# Interface mutations in a minibinder against BH0641

The target is the BH0641 protein of *Halalkalibacterium halodurans*. Its binding site is mostly helical and combines nonpolar side chains with charged and polar ones.

Target sequence: MAKKKADLLLHPVRMRIIQAIMSKKPMSPLELLEVLQDVPQATLYRQIKVLEDADILRVVSTHKRRGALEKVYGIDQETLHIPDDELEHTTREEHVRYYLTYQANVLQEVEAYVMSRDPNHYKEDGFGYWQTPLHLTEQEQQEFAEKLVELVQTYAQNEPRSDRNTVTMATTFVPHIKGESS

Starting sequence of the 68-residue binder: SPRPPDRTERIVIAFFAQLFELYVRGSYSREQALGLGRAFFDDFDPDEQEALAPYYEAFRRAVRERPQ

Predicted complex (target, then binder):
């Protein structure tokens, strides 16, 4: 069976590569080695090739560095979307495994930030987490989703800049089933 | 003597810890928990699997040794 897109995207090393490229737009393998110093070079190049062969990474240019040509990779945000037909064939157990991998990555990112930064700066830096129910009709849910995507895209398409901080927005939507209690 | 885990290892540790907790809570049978852990572990390259094996084997031992 061909590897599912969710398997490609929700893997610890591949998630870190994708996140790095999305944050610095774009990056070469040498630049990735500099920011992912705990990843062995052979592993990094293999995972870059896996992502390139799956069309998740796109070559946007080549640079001459130290006398050799090196590819520079970008990611089109729409390629991070998991197709509906793949979701229809994803088992419940696979969904939980994917979510556990996602959650483990978010937890590590939160821990790394919190342990490196004095709490006095958290609000100013934009760090926060909270949970709230939303009470939506089917139409209101469509409207909310469209507005949320538009709002997020406004800032996700910004180029990195020295006066811009990078903030990971990680969200989970968990529908409640009518007539069930948690 | 073991070195502190790197970031990839920390993600792997968190994955297995969370999966084990779901097993302990009764959300999964032993076979289901072991299957999910295997599916996660199998996607690593062989040299990565060698480095990560201690975490995977600790998870498997914990599931095997914990009755439900």
């Amino acid at each position: 069976m061909a590897k599912k897109k969710a398997d490609l995207l929700l893997h610890p090393v591949r998630m870190r590569i994708i996140q790095a490229i999305m944050s610095k737009k774009p990056m070469s393998p040498l630049e990735l080695l500099e920011v992912l110093q705990d990843v062995p070079q052979a592993t990094l190049y293999r995972q870059i090739k896996v992502l390139e062969d799956a069309d998740i990474l796109r070559v946007v240019s080549t640079h001459k560095r130290r006398g050799a040509l090196e590819k520079v990779y970008g990611i089109d945000q729409e390629t991070l979307h998991i197709p509906d037909d793949e979701l229809e064939h994803t088992t419940r157990e696979e969904h939980v495994r994917y979510y556990l991998t996602y959650q483990a990555n978010v937890l590590q990112e939160v821990e790394a930030y919190v342990m490196s930064r004095d709490p006095n700066h958290y609000k100013e830096d934009g760090f926060g987490y909270w949970q709230t129910p939303l009470h939506l009709t089917e139409q209101e849910q469509q409207e909310f989703a469209e507005k949320l995507v538009e709002l997020v895209q406004t800032y996700a398409q910004n180029e990195p800049r020295s006066d811009r901080n990078t903030v990971t927005m990680a969200t989970t939507f968990v529908p409640h089933i009518k007539g069930e209690s948690s | 003597s073991p070195r502190p885990p790197d970031r990839t290892e920390r993600i792997v540790i968190a994955f297995f810890a969370q999966l084990f907790e779901l097993y302990v809570r009764g959300s999964y049978s032993r076979e289901q928990a072991l299957g999910l852990g295997r599916a996660f572990f199998d996607d690593f390259d062989p040299d990565e699997q060698e480095a990560l094996a201690p975490y995977y084997e600790a998870f498997r031992r914990a599931v095997r040794e914990r009755p439900q």

All structures and binding effects here are model predictions, and experiments might show otherwise. Each step mutates the reference, meaning the best design so far, beginning with the starting sequence.

## 1. F44->V and D47->A

Binder loop residue F44 rests against target H11 and P12, while D47 in helix 3 forms a salt bridge with target R46. For the double variant, we'd expect weaker binding than the reference's. No reliable complex is modelled. Losing the ring, the charge or both may be responsible.

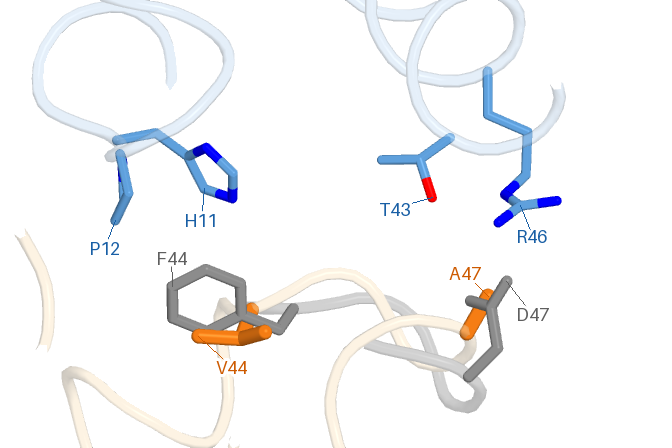
F44->V and D47->A beside target H11, P12, T43 and R46, with old side chains gray, new ones orange and target residues blue. These views use one predicted model apiece and draw its polar contacts as dashes; the discussion ignores those that don't recur across predictions.

## 2. D47->E

This mutation lengthens the acidic side chain paired with target R46. The binder bearing D47->E is predicted to perform much like the reference. E47 loses the salt bridge and only grazes target T43, while binder I11, F15 and D45 gain contacts with target R16, T101 and T43, respectively. The bridge may be dispensable, or these gains may offset its loss. The mutation is not kept.

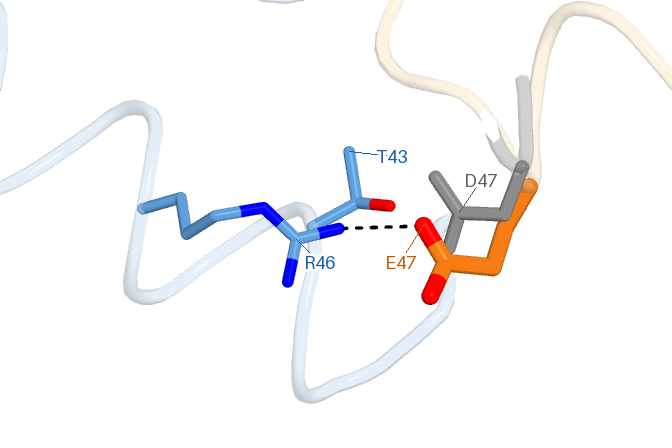
D47->E beside target T43 and R46.

## 3. Q18->E

Q18 in binder helix 1 lies against target Q103 and hydrogen-bonds to it. With Q18->E, the modelled hold on the target loosens, and the binder's placement becomes uncertain. Glutamate has a similar shape but cannot donate a side-chain hydrogen bond, and its charge may be costly to bury.

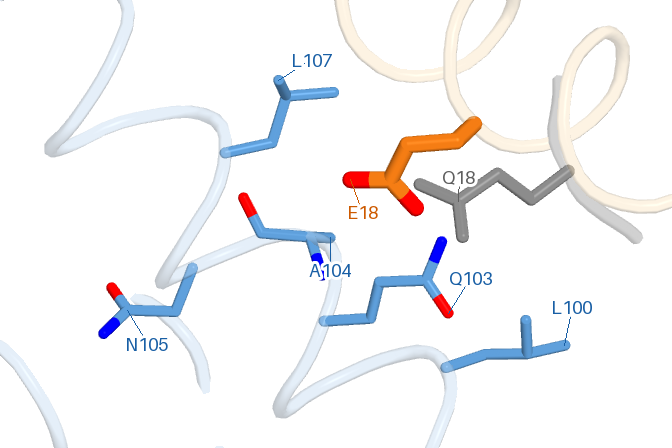
Q18->E beside target L100, Q103, A104 and L107.

## 4. L22->W

L22, further along binder helix 1, makes a nonpolar contact with target L100. Predicted affinity with L22->W is diminished relative to the reference. No dependable bound structure emerges, but the bulky indole plausibly crowds a space that suits leucine.

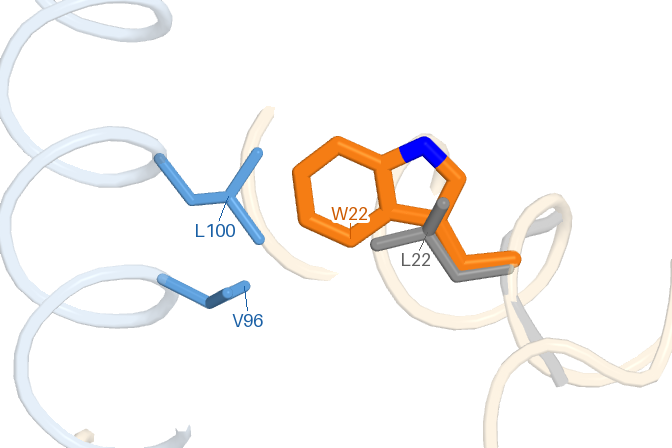
L22->W beside target V96 and L100.

## 5. R7->F

R7 in binder helix 1 touches target R16 despite their shared positive charge, and makes a backbone hydrogen bond to target D38. R7->F is expected to lower affinity. The new contacts cannot be assigned. Any relief of repulsion may be outweighed by placing a wholly nonpolar side chain in polar surroundings.

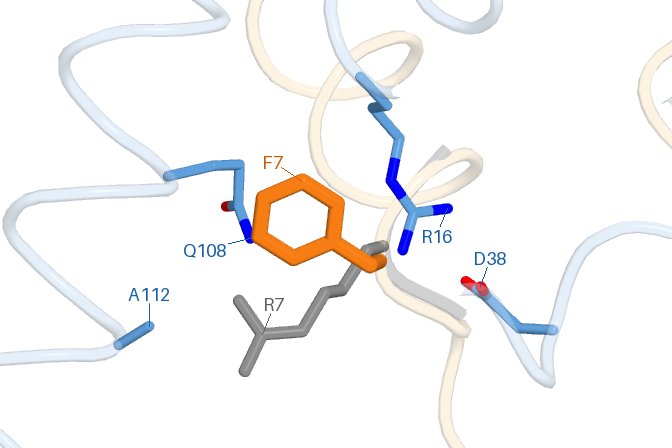
R7->F beside target R16, D38, Q108 and A112.

## 6. F15->M

F15, midway along binder helix 1, lies against target R97 and L100. For the F15->M variant, we'd expect far weaker binding than the reference's. No bound arrangement is well defined. Methionine remains hydrophobic, which suggests that the ring's broad, rigid shape matters.

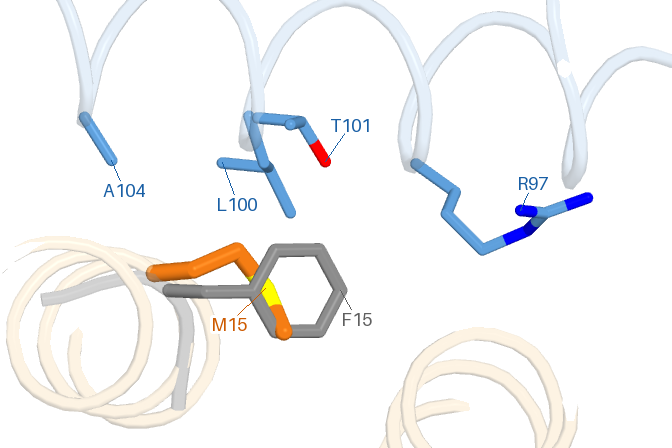
F15->M beside target R97, L100, T101 and A104.

## 7. F15->E

Here an acid replaces the same ring next to target R97 and L100. The binder bearing F15->E is predicted to underperform the reference by a wide margin. It has no trustworthy placement. Although glutamate could in principle pair with target R97, lost packing and a charge beside nonpolar surface probably dominate.

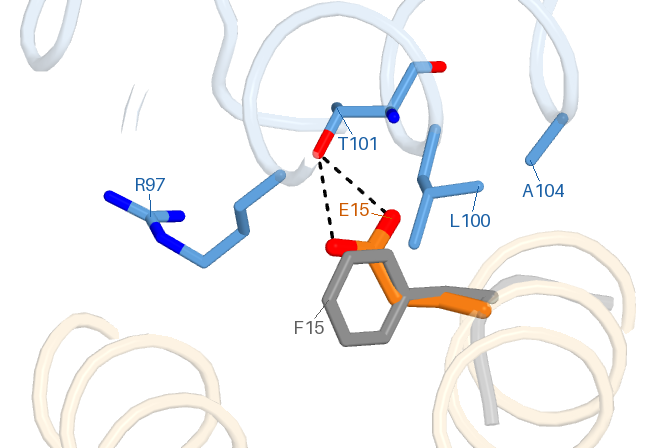
F15->E beside target R97, L100, T101 and A104.

## 8. I11->S and F40->L

I11 in binder helix 1 nestles among target P12, A104, N105 and Q108, and F40 in helix 2 meets target P12 and T101. With both mutations, the computed hold loosens, leaving the contacts unresolved. Each removes nonpolar bulk around target P12, a likely cost that cannot be apportioned between them.

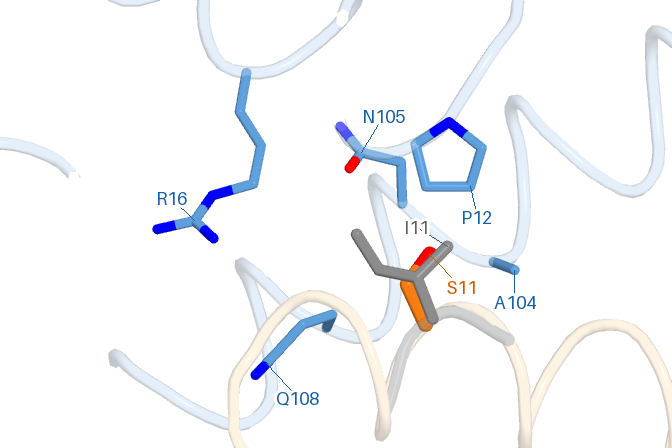
I11->S beside target P12, A104, N105 and Q108.

## 9. L52->N

L52 in binder helix 3 has no persistent contact with the target. Predicted affinity with L52->N is improved, and this variant becomes the reference.

N52 makes no lasting contact either. Elsewhere, binder I11 and Q18 gain packing against target R16 and L100, respectively, and binder E48 hydrogen-bonds to target H11. Binder D43 loses its contacts with that histidine, and binder D45 stops packing against target R46. An indirect adjustment of the helices is possible, but the contacts do not clearly explain the gain.

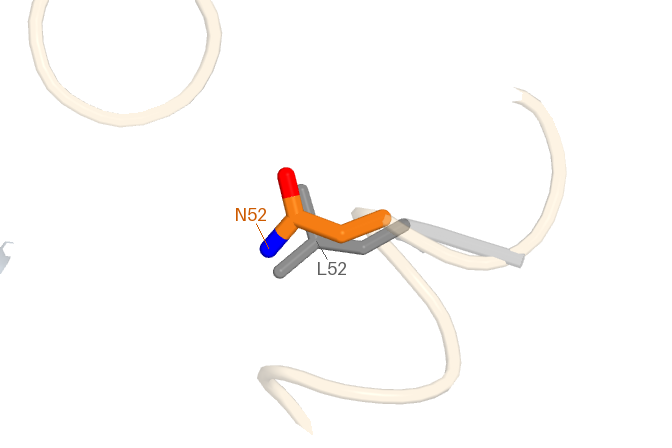
L52->N, with no target residue close enough to be drawn.

## 10. L36->H

In the reference, L36 of binder helix 2 touches target E93. L36->H is expected to reduce affinity. H36 contacts target E93 and R97 and hydrogen-bonds to the latter, while binder T8 gains hydrogen bonds to target D38. However, binder F40 loses contact with target T101. The added bonds may not repay the cost of desolvating histidine and disturbing nearby packing.

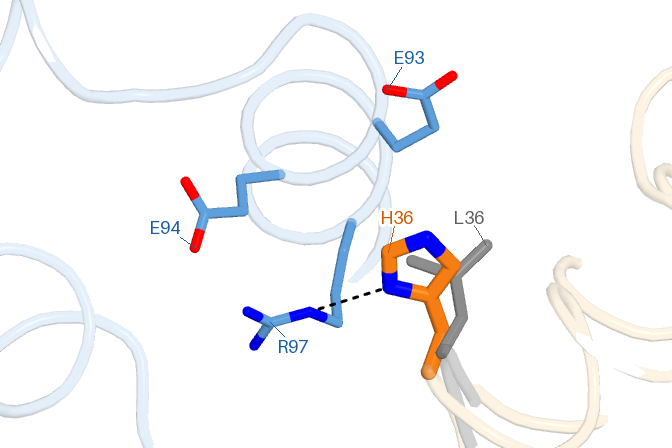
L36->H beside target E93, E94 and R97.

## 11. T8->Y and F40->M

T8 in binder helix 1 hydrogen-bonds to target R16, and binder F40 sits against target P12, R97 and T101. For this variant, we'd expect much weaker binding than the reference's. The complex cannot be modelled reliably. A poorly fitting tyrosine, loss of the phenyl ring or both could be the cause.

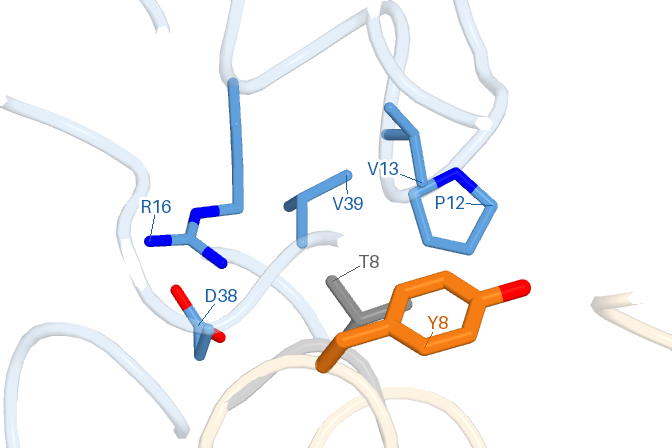
T8->Y beside target P12, V13, R16 and D38.

## 12. D6->T and L36->I

Binder loop residue D6 lies against the similarly charged target D38, while binder L36 touches target E93. The binder bearing both mutations is predicted to outperform the reference, and both are carried forward.

T6 keeps the contact without the negative charge, and I36 reaches target R97 as well as E93. Binder T8 gains packing against target P12 and hydrogen bonds to target D38. Reduced repulsion and better aliphatic packing are both plausible contributors, though neither mutation is tested alone.

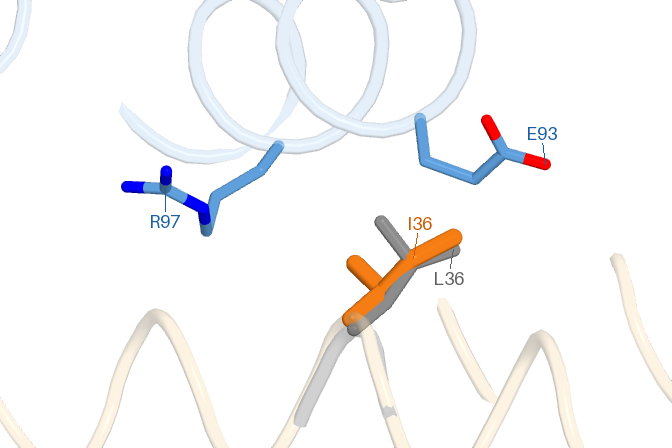
L36->I beside target E93 and R97.

## 13. R7->Y and T8->W

Binder R7 now touches target R16 and Q108, while binder T8 meets target P12 and hydrogen-bonds to target R16 and D38. With both mutations, the modelled hold is essentially unchanged, and the reference stays.

Y7 lies against target R16, D38 and Q108. W8 covers target P12, V13, D38 and V39, still hydrogen-bonding to D38. Binder V12 gains contact with target P12, but binder I11 parts from target R16 and binder Q32 loses its hydrogen bond to target E93. Gains and losses appear to balance.

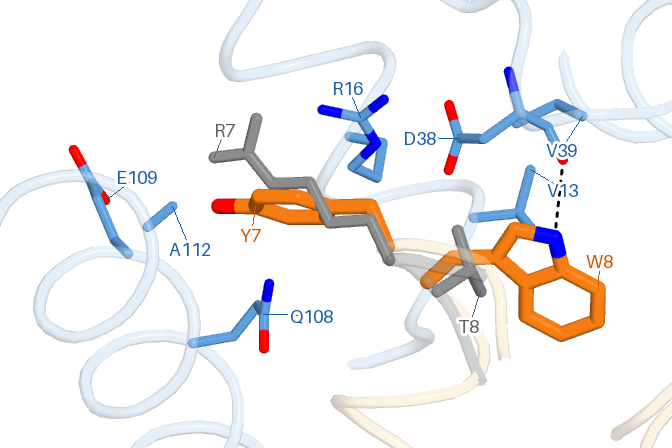
R7->Y and T8->W beside target V13, R16, D38, V39 and Q108.

## 14. E50->R

This mutation reverses a charge in binder helix 3, at a position without sustained target contact. Predicted affinity with E50->R remains about that of the reference. R50 also stays out of the interface, which probably explains the tolerance. The mutation is not kept.

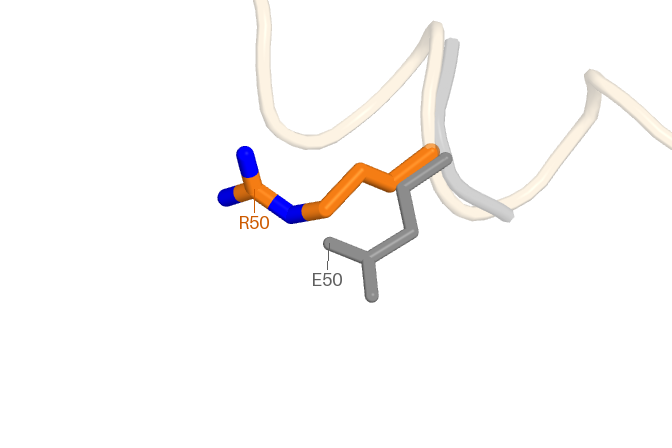
E50->R, with no target residue close enough to be drawn.

## 15. Y28->V

Y28, in the loop between binder helices 1 and 2, rests on target V96. Y28->V is expected to raise affinity, and it is carried forward. V28 has no stable target contact, but binder I36 now reaches target V96. Removing the large ring may let helix 2 settle against the target.

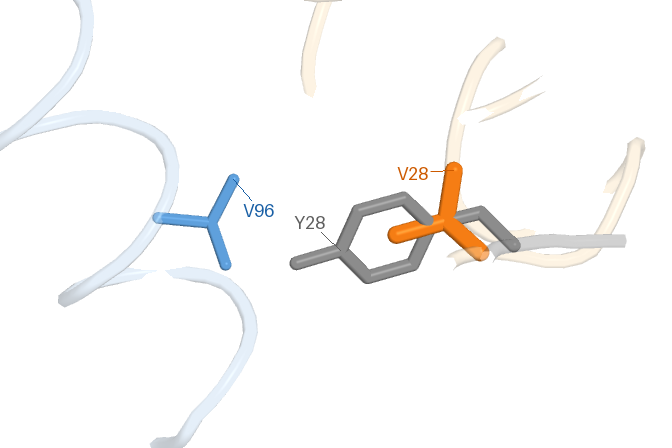
Y28->V beside target V96.

## 16. F40->W

This mutation enlarges the binder ring that contacts target P12, R97 and T101. For the F40->W variant, we'd expect weaker binding than the reference's.

W40 keeps those partners and adds a hydrogen bond to target T101. Binder D45 gains packing against target R46 and replaces binder E48 in hydrogen-bonding to target Q47, while binder D43 stops packing against target H11. The larger ring may shift the neighboring polar contacts unfavorably.

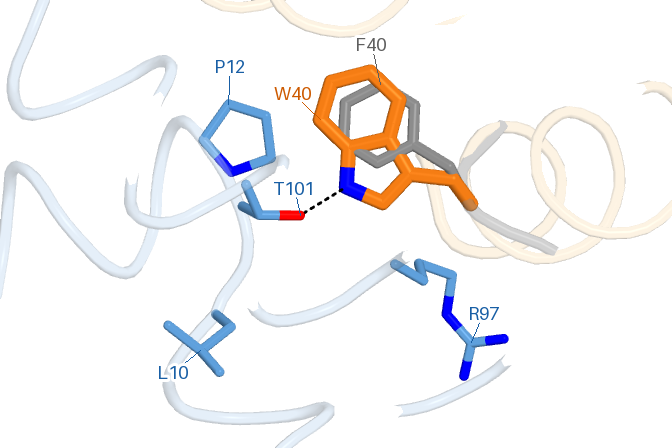
F40->W beside target L10, P12, R97 and T101.

## Final design and interface preferences

The best design comes from step 15 and carries D6->T, Y28->V, L36->I and L52->N. It is predicted to bind far better than the starting design, and its interface is modelled with confidence.

Final sequence: SPRPPTRTERIVIAFFAQLFELYVRGSVSREQALGIGRAFFDDFDPDEQEANAPYYEAFRRAVRERPQ

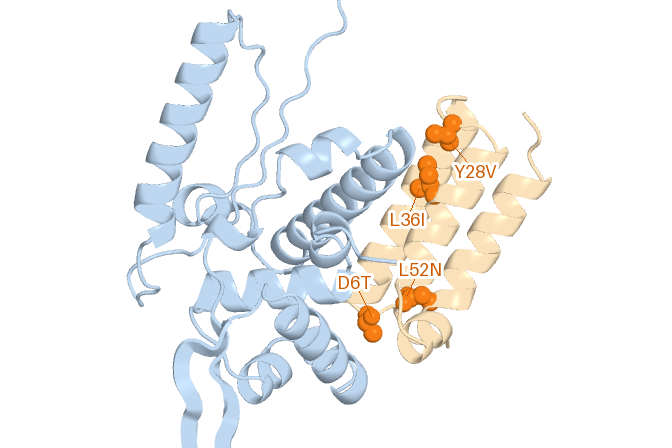
The final complex, with the target pale blue, the binder pale orange and side chains that differ from the start as orange spheres.

The predictions favor a nonpolar center, with binder I11, F15, F40 and F44 covering target H11, P12 and the helical face from R97 to Q108. Phenylalanine is strongly preferred to methionine or glutamate at binder position 15, and preferred to tryptophan at 40. Support for I11 and F44 comes only from their contacts and from paired mutations. Aliphatic side chains suit binder positions 22 and 36, and a neutral amide suits position 18, opposite target Q103.

At the edge, the favored design places neutral T6 and T8 by target D38 and pairs opposite charges: binder R10 with target E111, binder D43 with target K3 and R14, and binder D45 and D47 with target R46. Binder V28 and N52 appear to help indirectly.

The predictions argue against shrinking the central side chains, introducing acids at binder positions 15 or 18, or placing tryptophan at 22 or 40. Phenylalanine at 7 is disfavored, although Y7 and W8 together are tolerated. Binder H36 and W40 show that an added hydrogen bond need not improve predicted affinity.